Changing an antibody's interface with the archaeal protein D7H79_02875

The target was D7H79_02875, an archaeal protein of the UPF0235 family. Its sequence, which may represent a single domain, was: MTSNTMRPREVQMEPEWVRESEGDTFVEVDIQPGSKRSEILGFEPWRKRLKIAVRSPPVDGAANVEVIELMAEEIGIKKADVSIVTGQSRRWKTVKLRGDYVNTIRNFAED

The site combined strands and loops, and the binder was an antibody Fv with a heavy chain (HC) and a light chain (LC). Its starting sequences were: VH: QVQLVQSGAEVKKPGASVKVSCKAFGYTFTRYDIHWVRQAPGQGLEWVGWIYRKSGSTNYAQKFQGRVTMTRDTSISTAYMELSRLRSDDTAVYYCARDPFGPDYEVIWGQGTMVTVSS VL: DIQMTQSPSSVSASVGDRVTIACRASESIYEDLNWYQQRPGKAPQLLIYAADLLQSGVPSRFSGSGSGTDFTLTINSLQPEDFATYYCQQDLKPPSTFGGGTKLEIK

This is the structural model for those sequences.
């Protein structure tokens, strides 16, 4: 029973901003609008989310396209493998990556 | 049971300092931020500052810069807020809170500590 | 700092009534608006986060709406336990700031 070292309740008490589920990766994102270019800025401790700079307002479909294109490019995967599963018109978004990229995403954090 | 238990009420004179403690029970202390919020009698809520869970780094509201120090002792799961050069308008209930902003966290507040500053 | 203006400052209402409380931010805070309930002598309790998402365990008679600068808390069919003070709060960026509160009293 090697999994006995896991403590399910404590894991649930600290939400993960990046996680794997059924082979796919889910990333909690915080949008910084009004930037001159799209870029990944790193982990944001105030929101506990990956901060992503975009040019467009977060309610705009263009912001979602920027996020998808940026994530696909930075990870090296197809745009079709990146989607926004919640928060399409909000600053807080959940991004799904088809495949397990948890470690790749954690490397974007600057801590 | 998850809870935050604060130290008892304090009565202080102007110019003194106060240090309020906030002891955590029932969870891994270093996995969550601690915020401090105060409320003067009959008044609203005012954010004072916070301690980031990972590094223990702090950030304070501008009006408290230079007078407030937030620390923690992770070996006893306790956070502290010290406010110096007290004035009568620092009279308030001081709350500690664990990650009070949501989303999926169980939001936990301490019971509050009344600090009275009077001449 | 982002100023939060709450209105009205107090409301008298009866059990079963519908109450609406307004909150305005001095600049856009997108959806980074929380609502708290505070009963006399108690710490605040989070009701709504991200403008319209109910915190776990909060009754569905509470709802939030708005984005940008104008936000609303609505309580449908007031219950005796809902007579308390309500605060809005922005958490877009530090320093986090609160509205002045709305005291909801029994008529």
């Amino acid at each position: 029973m090697t999994s006995n070292t896991m403590r399910p309740r404590e894991v649930q008490m600290e939400p993960e901003w990046v996680r794997e589920s059924e082979g796919d990766t889910f990333v909690e994102v915080d949008i910084q609008p009004g930037s001159k270019r799209s870029e990944i800025l790193g982990f944001e401790p105030w929101r506990k989310r990956l901060k992503i700079a975009v040019r467009s307002p977060p309610v705009d479909g263009a912001a979602n396209v920027e996020v998808i294109e940026l994530m696909a490019e930075e990870i090296g995967i197809k745009k079709a493998d990146v989607s926004i599963v919640t928060g399409q018109s909000r600053r807080w978004k959940t991004v799904k990556l088809r495949g397990d990229y948890v470690n790749t995403i954690r490397n974007f954090a600057e801590d | 049971q998850v809870q935050l238990v604060q130290s008892g009420a304090e009565v202080k004179k102007p110019g003194a300092s106060v240090k309020v403690s906030c002891k955590a029970f029932g969870y891994t202390f270093t996995r969550y931020d601690i915020h401090w919020v105060r409320q003067a009698p009959g008044q609203g809520l005012e954010w004072v500052g916070w301690i980031y869970r990972k590094s223990g780094s702090t950030n304070y509201a501008q009006k408290f810069q230079g007078r407030v120090t937030m620390t923690r002792d992770t070996s006893i799961s306790t956070a502290y807020m010290e406010l110096s050069r007290l004035r009568s308008d620092d009279t308030a209930v001081y709350y500690c809170a664990r990650d009070p902003f949501g989303p999926d966290y169980e939001v936990i507040w301490g019971q509050g500590t009344m600090v009275t500053v009077s001449s | 700092d982002i100023q939060m203006t709450q209105s009205p400052s107090s409301v008298s209402a009866s059990v079963g009534d519908r109450v609406t409380i307004a909150c305005r931010a001095s600049e856009s805070i997108y959806e980074d608006l929380n609502w708290y309930q505070q009963r006399p002598g108690k710490a605040p309790q989070l009701l709504i986060y991200a403008a319209d998402l109910l915190q776990s365990g909060v009754p569905s008679r509470f709802s939030g709406s708005g984005s940008g600068t104008d936000f609303t808390l609505t309580i449908n069919s007031l219950q005796p336990e809902d007579f308390a003070t309500y605060y809005c709060q922005q958490d877009l960026k530090p320093p986090s700031t609160f509205g002045g509160g709305t005291k909801l009293e029994i008529k």

Numbering runs sequentially along each chain and follows no antibody scheme. Binder residues are marked HC or LC, and unmarked residues belong to the target. The site included an acidic loop from Q12 to W17, a stretch from P45 to R49 with a tryptophan beside basic residues, and a similar patch at R90, R91 and W92.

All structures and outcomes here were computed, and none was tested experimentally. Each design added several substitutions to the incumbent, the best design up to that point, so each outcome belonged to the whole set.

The first design changed HC R to W at position 31, HC P to T at position 100 and LC L to I at position 53. Assessed against the target, it was predicted to bind more strongly than the starting antibody and became the incumbent. HC R31 had rested against E14 alone, whereas the tryptophan lay along Q12, M13, E14 and P15, plausibly because a broad, flat ring can cover both backbone and side chains. HC T100 grazed K48 and LC I53 met R90, where neither predecessor had held a steady contact. The pose also shifted, taking HC F101 from W46 to P15 and K48, and moving HC R53 away from the like charge of K48.

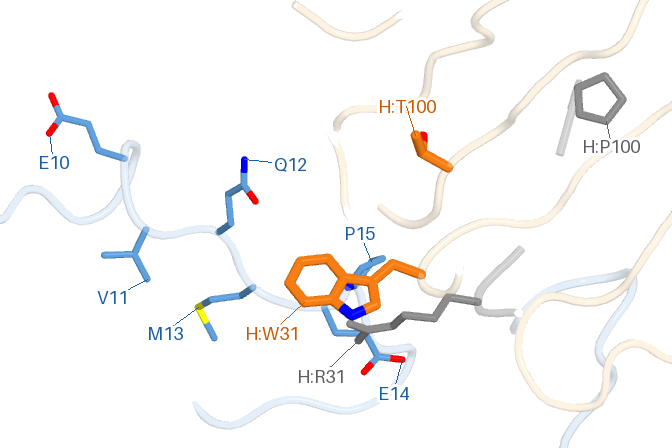
HC R to W at position 31 and P to T at position 100 are shown with target E10 to P15, with old side chains gray, new ones orange and target residues blue. Here and below, any dashes link polar atoms that lie close in one sampled model; some don't hold up in repeat predictions, and the text doesn't count them.

The next design changed HC Y to R at position 52, LC Y to A at position 30 and LC L to V at position 92. For predicted binding, these substitutions were harmful, and the incumbent stayed. HC Y52 had leaned on P45, and LC Y30 on P33 and R91, but their replacements only brushed the target. Aromatic rings sit well against prolines, so losing them may have outweighed new salt bridges elsewhere. LC V92 also lacked the leucine's backbone hydrogen bond to W46.

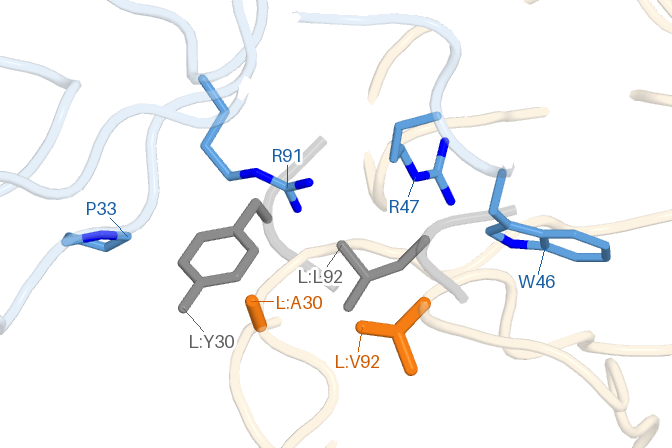
LC L to V at position 92 and Y to A at position 30 are shown with target P33, W46, R47 and R91.

With HC W to S at position 31, LC D to G at position 91 and LC S to A at position 96 in place, predicted binding fell, and the design was dropped. The small serine had no lasting hold on Q12 to P15. LC G91 kept the backbone hydrogen bonds to W46 and R47, and LC A96 still touched W46, which made the missing tryptophan the likeliest cause.

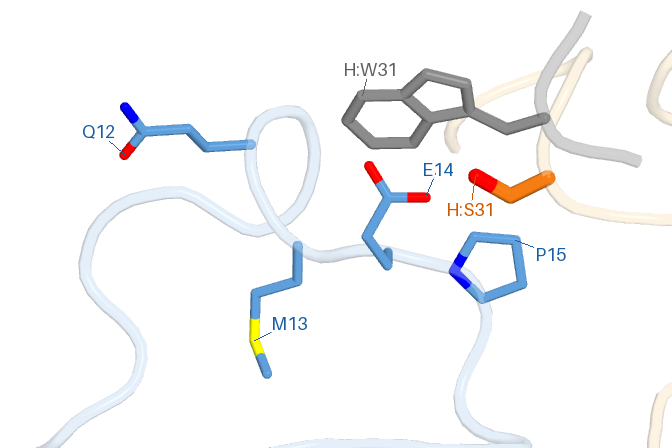
HC W to S at position 31 is shown with target Q12 to P15.

Another design changed HC W to F at position 31, HC Y to L at position 32, HC F to W at position 101 and LC D to W at position 32. The target was predicted to find it a looser partner, so the incumbent remained. HC F31 reached only E14, and HC L32 lost the tyrosine's contact with P15. In a shifted pose, HC W101 kept K48 but traded P15 for R49 and W92. LC W32 lay against R47 and W92 without the aspartate's salt bridge to R47. The new aromatic contacts apparently did not repay these losses.

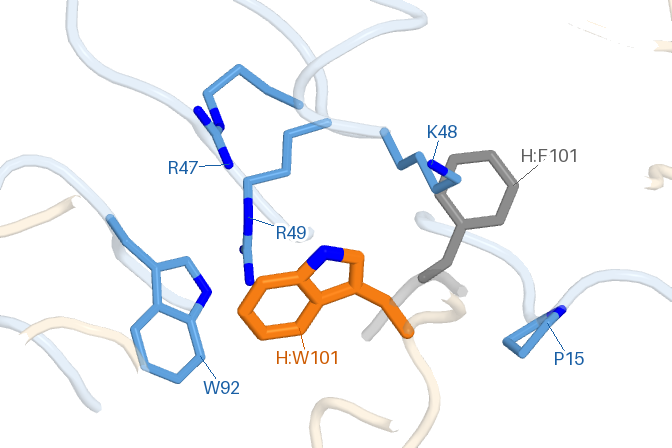
HC F to W at position 101 is shown with target P15, R47, K48, R49 and W92.

In simulations of the complex, the design with HC F to E at position 101, LC L to Y at position 92 and LC P to W at position 94 was predicted to bind far less favorably than the incumbent and was discarded. HC F101 had lain against P15 and K48, while LC L92 and LC P94 had engaged W46. The new complex could not be placed reliably, so its contacts offered no explanation.

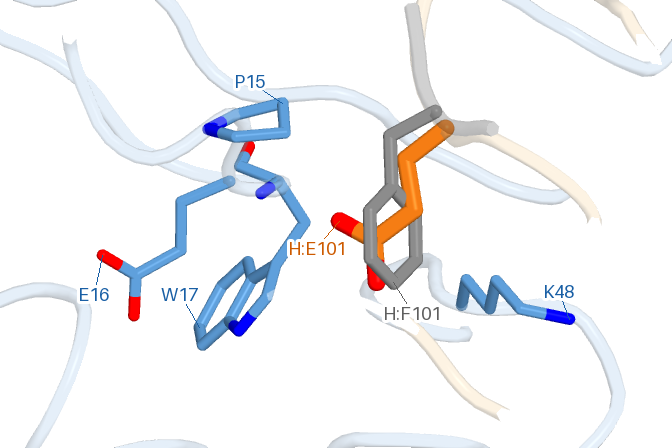
HC F to E at position 101 is shown with target P15, E16, W17 and K48.

Next came HC G to F at position 102, HC D to N at position 104 and LC K to R at position 93. Their predicted effect was to strengthen binding, and all were carried forward. The glycine had only skimmed W92, but HC F102 settled against E28, K48 and R49. Lysine and arginine offer a ring both hydrocarbon stems and positive charge, which may explain the gain. HC position 104 still had no steady contact, and LC position 93 still only grazed W46.

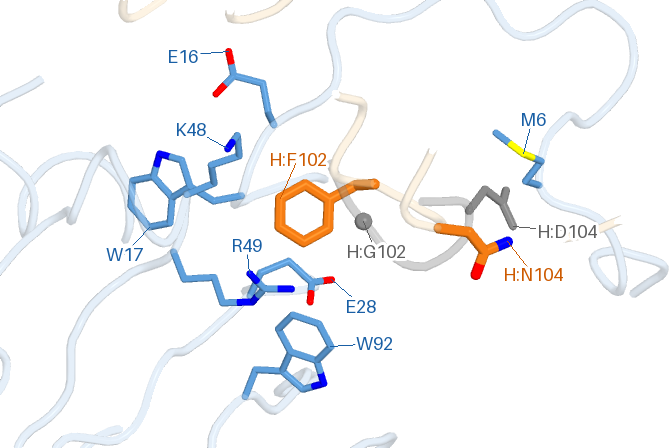
HC G to F at position 102 and D to N at position 104 are shown with target residues including E28, K48, R49 and W92.

A design with HC D to Y at position 33, HC F to Y at position 101 and LC S to I at position 96 was then assessed. It was predicted to bind far less strongly than the incumbent and was set aside. No trustworthy pose emerged, so the cause was uncertain. Tyrosine could not have kept the salt bridge from HC D33 to K48, and isoleucine might have crowded W46 where serine had fitted.

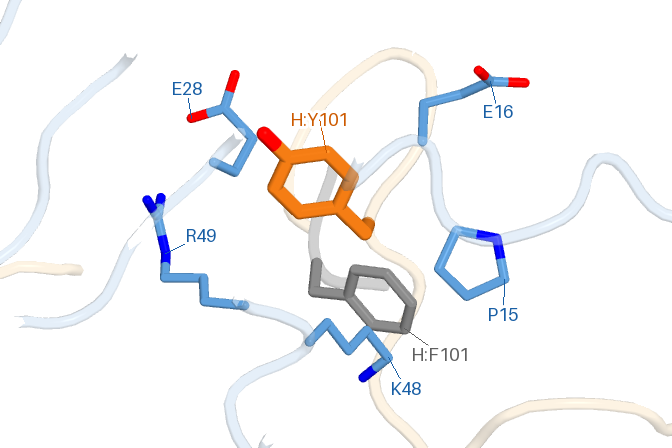
HC F to Y at position 101 is shown with target P15, E16, E28, K48 and R49.

For predicted binding, combining HC W to S at position 50, LC Y to H at position 30 and LC D to Y at position 52 was very harmful, and the incumbent stood. HC W50 had pressed against P45 and W46, whereas serine hardly reached W46. LC H30 met Q32 in place of P33 and R91, and LC Y52 gave up the salt bridge to R90. HC Y52 also lost P45, and LC A50 lost R90 and W92, suggesting that both chains had loosened in the modelled complex.

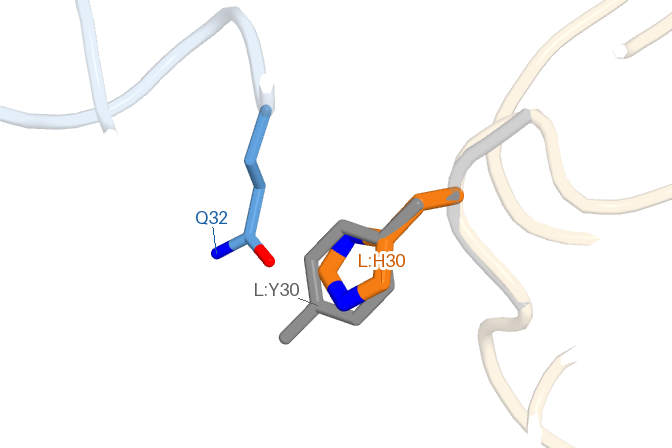
LC Y to H at position 30 is shown with target Q32, with the old binder laid onto the new pose.

With the LC substitutions Y to V at position 30, E to Y at position 31, D to S at position 91 and L to Q at position 92 in place, predicted binding fell, and none was kept. LC V30 held R91 but lost P33, and LC Y31 stayed as peripheral as the glutamate. Hydrogen bonds were mostly rearranged, with LC S91 keeping only W46 and LC Q92 switching from W46 to R47. The missing ring against P33 may again have contributed.

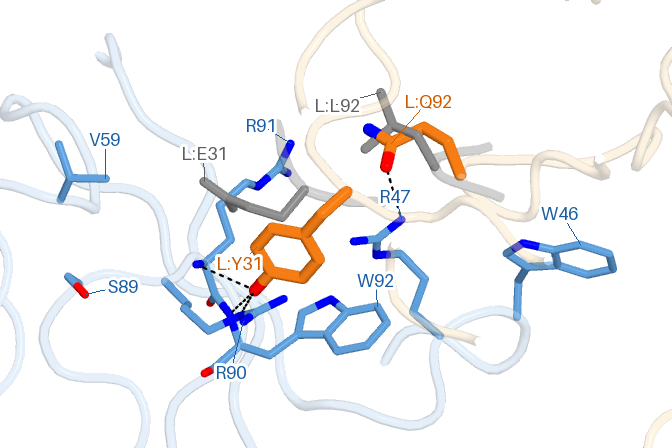
LC E to Y at position 31 and L to Q at position 92 are shown with target residues including W46, R47 and R90 to W92.

When HC W to R at position 31, HC F to G at position 102 and LC R to K at position 93 were introduced, the target was predicted to find a much looser partner, and the incumbent held. Each substitution restored a starting residue. HC R31 merely brushed E14 and E16 where tryptophan had covered M13 to P15, and HC G102 lost E28, K48 and R49. Little changed at LC position 93, which pointed to the lost rings.

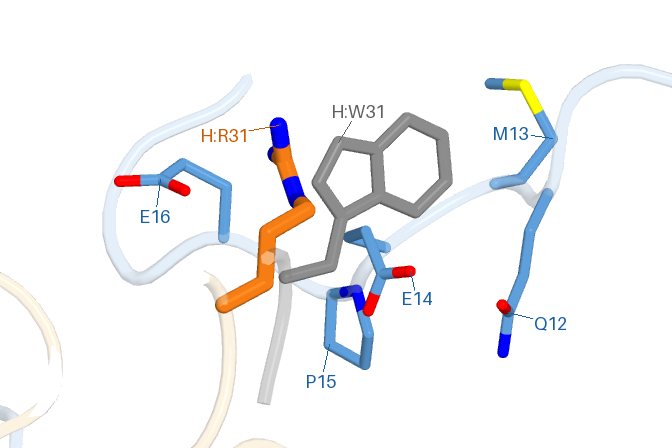
HC W to R at position 31 is shown with target Q12 to E16.

The following design changed HC W to Y at position 31, HC F to S at position 101, HC F to G at position 102 and LC Y to D at position 30. In simulations it was predicted to bind less favorably than the incumbent and was not retained. HC Y31 still covered M13 to P15, HC S101 hydrogen bonded to the P15 backbone, and LC D30 formed a salt bridge with R91. These polar gains seemingly did not offset the lost ring contacts with P33, E28 and R49.

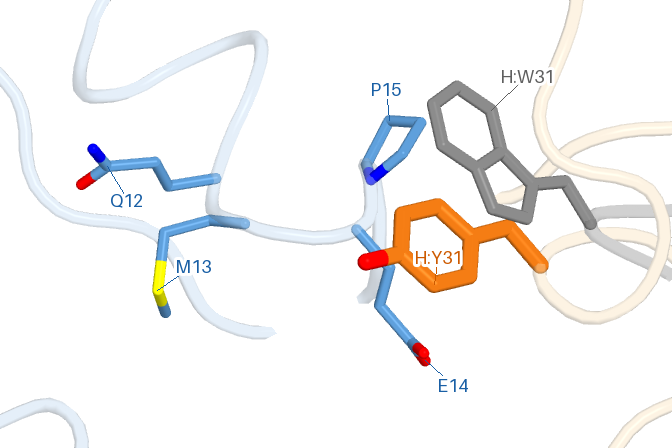
HC W to Y at position 31 is shown with target Q12 to P15.

What HC P to L at position 103, LC D to S at position 52 and LC L to Y at position 92 did to predicted binding was weaken it, leaving the incumbent in place. HC position 103 had no steady contact either way. LC S52 lost the salt bridge to R90, and the backbone hydrogen bond from LC A50 to R90 vanished too, a plausible source of the decline. LC Y92 exchanged a backbone hydrogen bond to W46 for contact with R91.

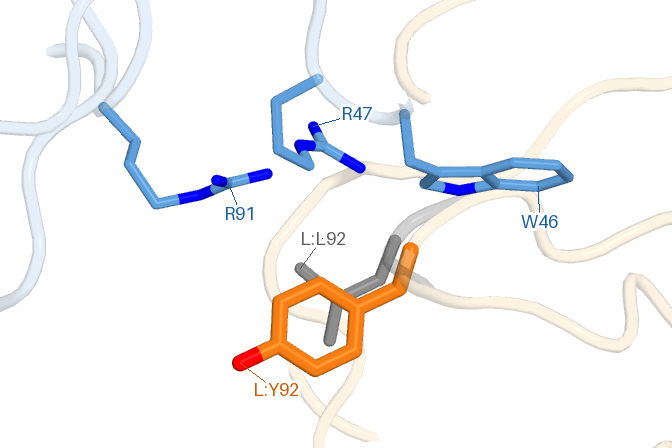
LC L to Y at position 92 is shown with target W46, R47 and R91.

Binding was next assessed for HC W to M at position 50, HC E to F at position 106, LC D to T at position 91 and LC S to A at position 96. This design was predicted to bind more strongly and became the incumbent. HC M50 lost P45 but kept W46, which the short serine had scarcely reached. LC T91 and LC A96 preserved their predecessors' contacts, and HC F106, like the glutamate, had no steady partner. The gain may have come from a shift in pose, in which HC Y52 reached W46 and HC N104 hydrogen bonded to K48 and the W46 backbone.

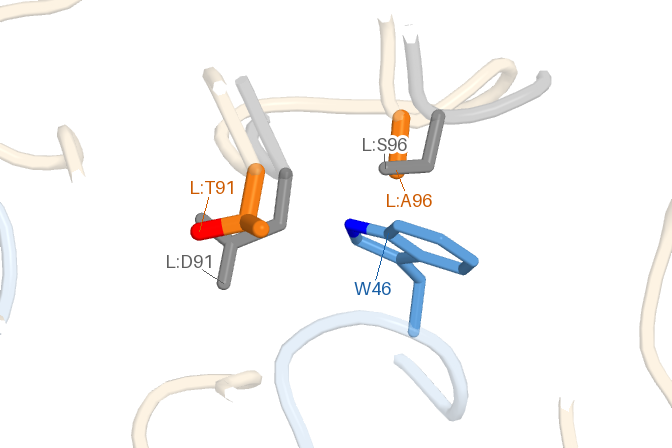
LC D to T at position 91 and S to A at position 96 are shown with target W46.

For predicted binding, the set of HC W to Y at position 31, HC F to S at position 101, HC N to F at position 104 and LC Y to D at position 30 was harmful, and it was dropped. HC Y31 missed Q12, and HC S101 only skimmed P15 and K48 where phenylalanine had spanned P15 to W17 and K48. HC F104 touched W46 but lacked the amide for the asparagine's hydrogen bonds. LC D30 again paired with R91, while losing P33 and P58.

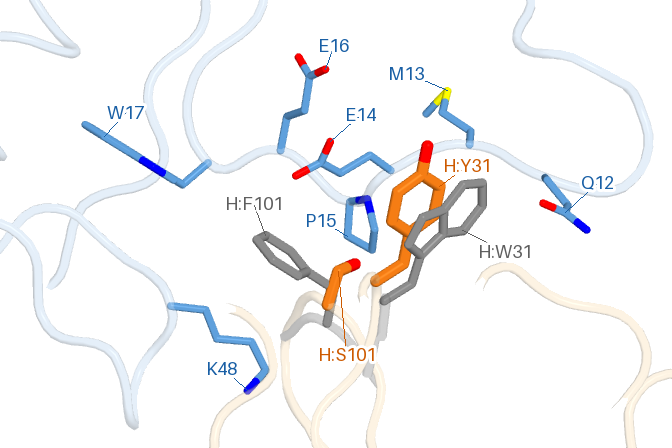
HC W to Y at position 31 and F to S at position 101 are shown with target Q12 to W17 and K48.

With HC D to E at position 33, HC F to D at position 102, LC E to N at position 31 and LC P to Y at position 94 in place, predicted binding fell sharply, and the incumbent stayed. The old residues had engaged K48, R49, the R90 to W92 patch and W46, respectively. The new pose was too uncertain to show which change mattered.

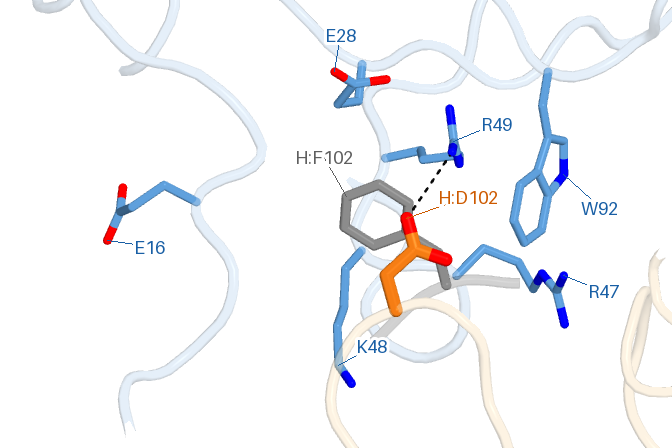
HC F to D at position 102 is shown with target E16, E28, R47 to R49 and W92.

The best design was the remaining incumbent, predicted to bind far better than the start. It had acquired HC W31, HC M50, HC T100, HC F102, HC N104 and HC F106, along with LC I53, LC T91, LC R93 and LC A96. Its sequences were: VH: QVQLVQSGAEVKKPGASVKVSCKAFGYTFTWYDIHWVRQAPGQGLEWVGMIYRKSGSTNYAQKFQGRVTMTRDTSISTAYMELSRLRSDDTAVYYCARDTFFPNYFVIWGQGTMVTVSS VL: DIQMTQSPSSVSASVGDRVTIACRASESIYEDLNWYQQRPGKAPQLLIYAADILQSGVPSRFSGSGSGTDFTLTINSLQPEDFATYYCQQTLRPPATFGGGTKLEIK

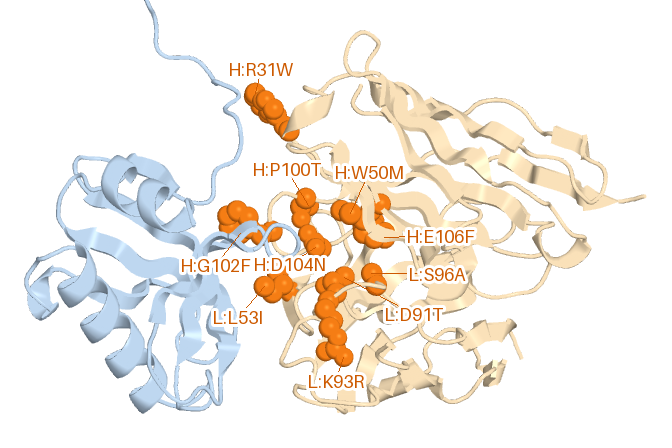
The whole final complex is shown with the target pale blue, the binder pale orange and side chains that differ from the start as orange spheres.

Although no substitution was tested alone, the predictions favored rings spread across this site: tryptophan at HC position 31 along Q12 to P15, phenylalanines at HC positions 101 and 102 against P15, K48 and R49, and tyrosines at HC position 52 and LC position 30 against prolines. They favored keeping acids opposite the basic residues, with HC D33 and HC D99 at K48, LC D32 at R47 and LC D52 at R90. Around W46, they favored a sizeable nonpolar side chain at HC position 50, a hydrogen-bonding amide at HC position 104, compact residues at LC positions 94 and 96, and backbone hydrogen bonds from LC positions 91 and 92. They disfavored designs that traded the rings for small or charged side chains, removed those acids, or put bulky residues at LC positions 94 and 96.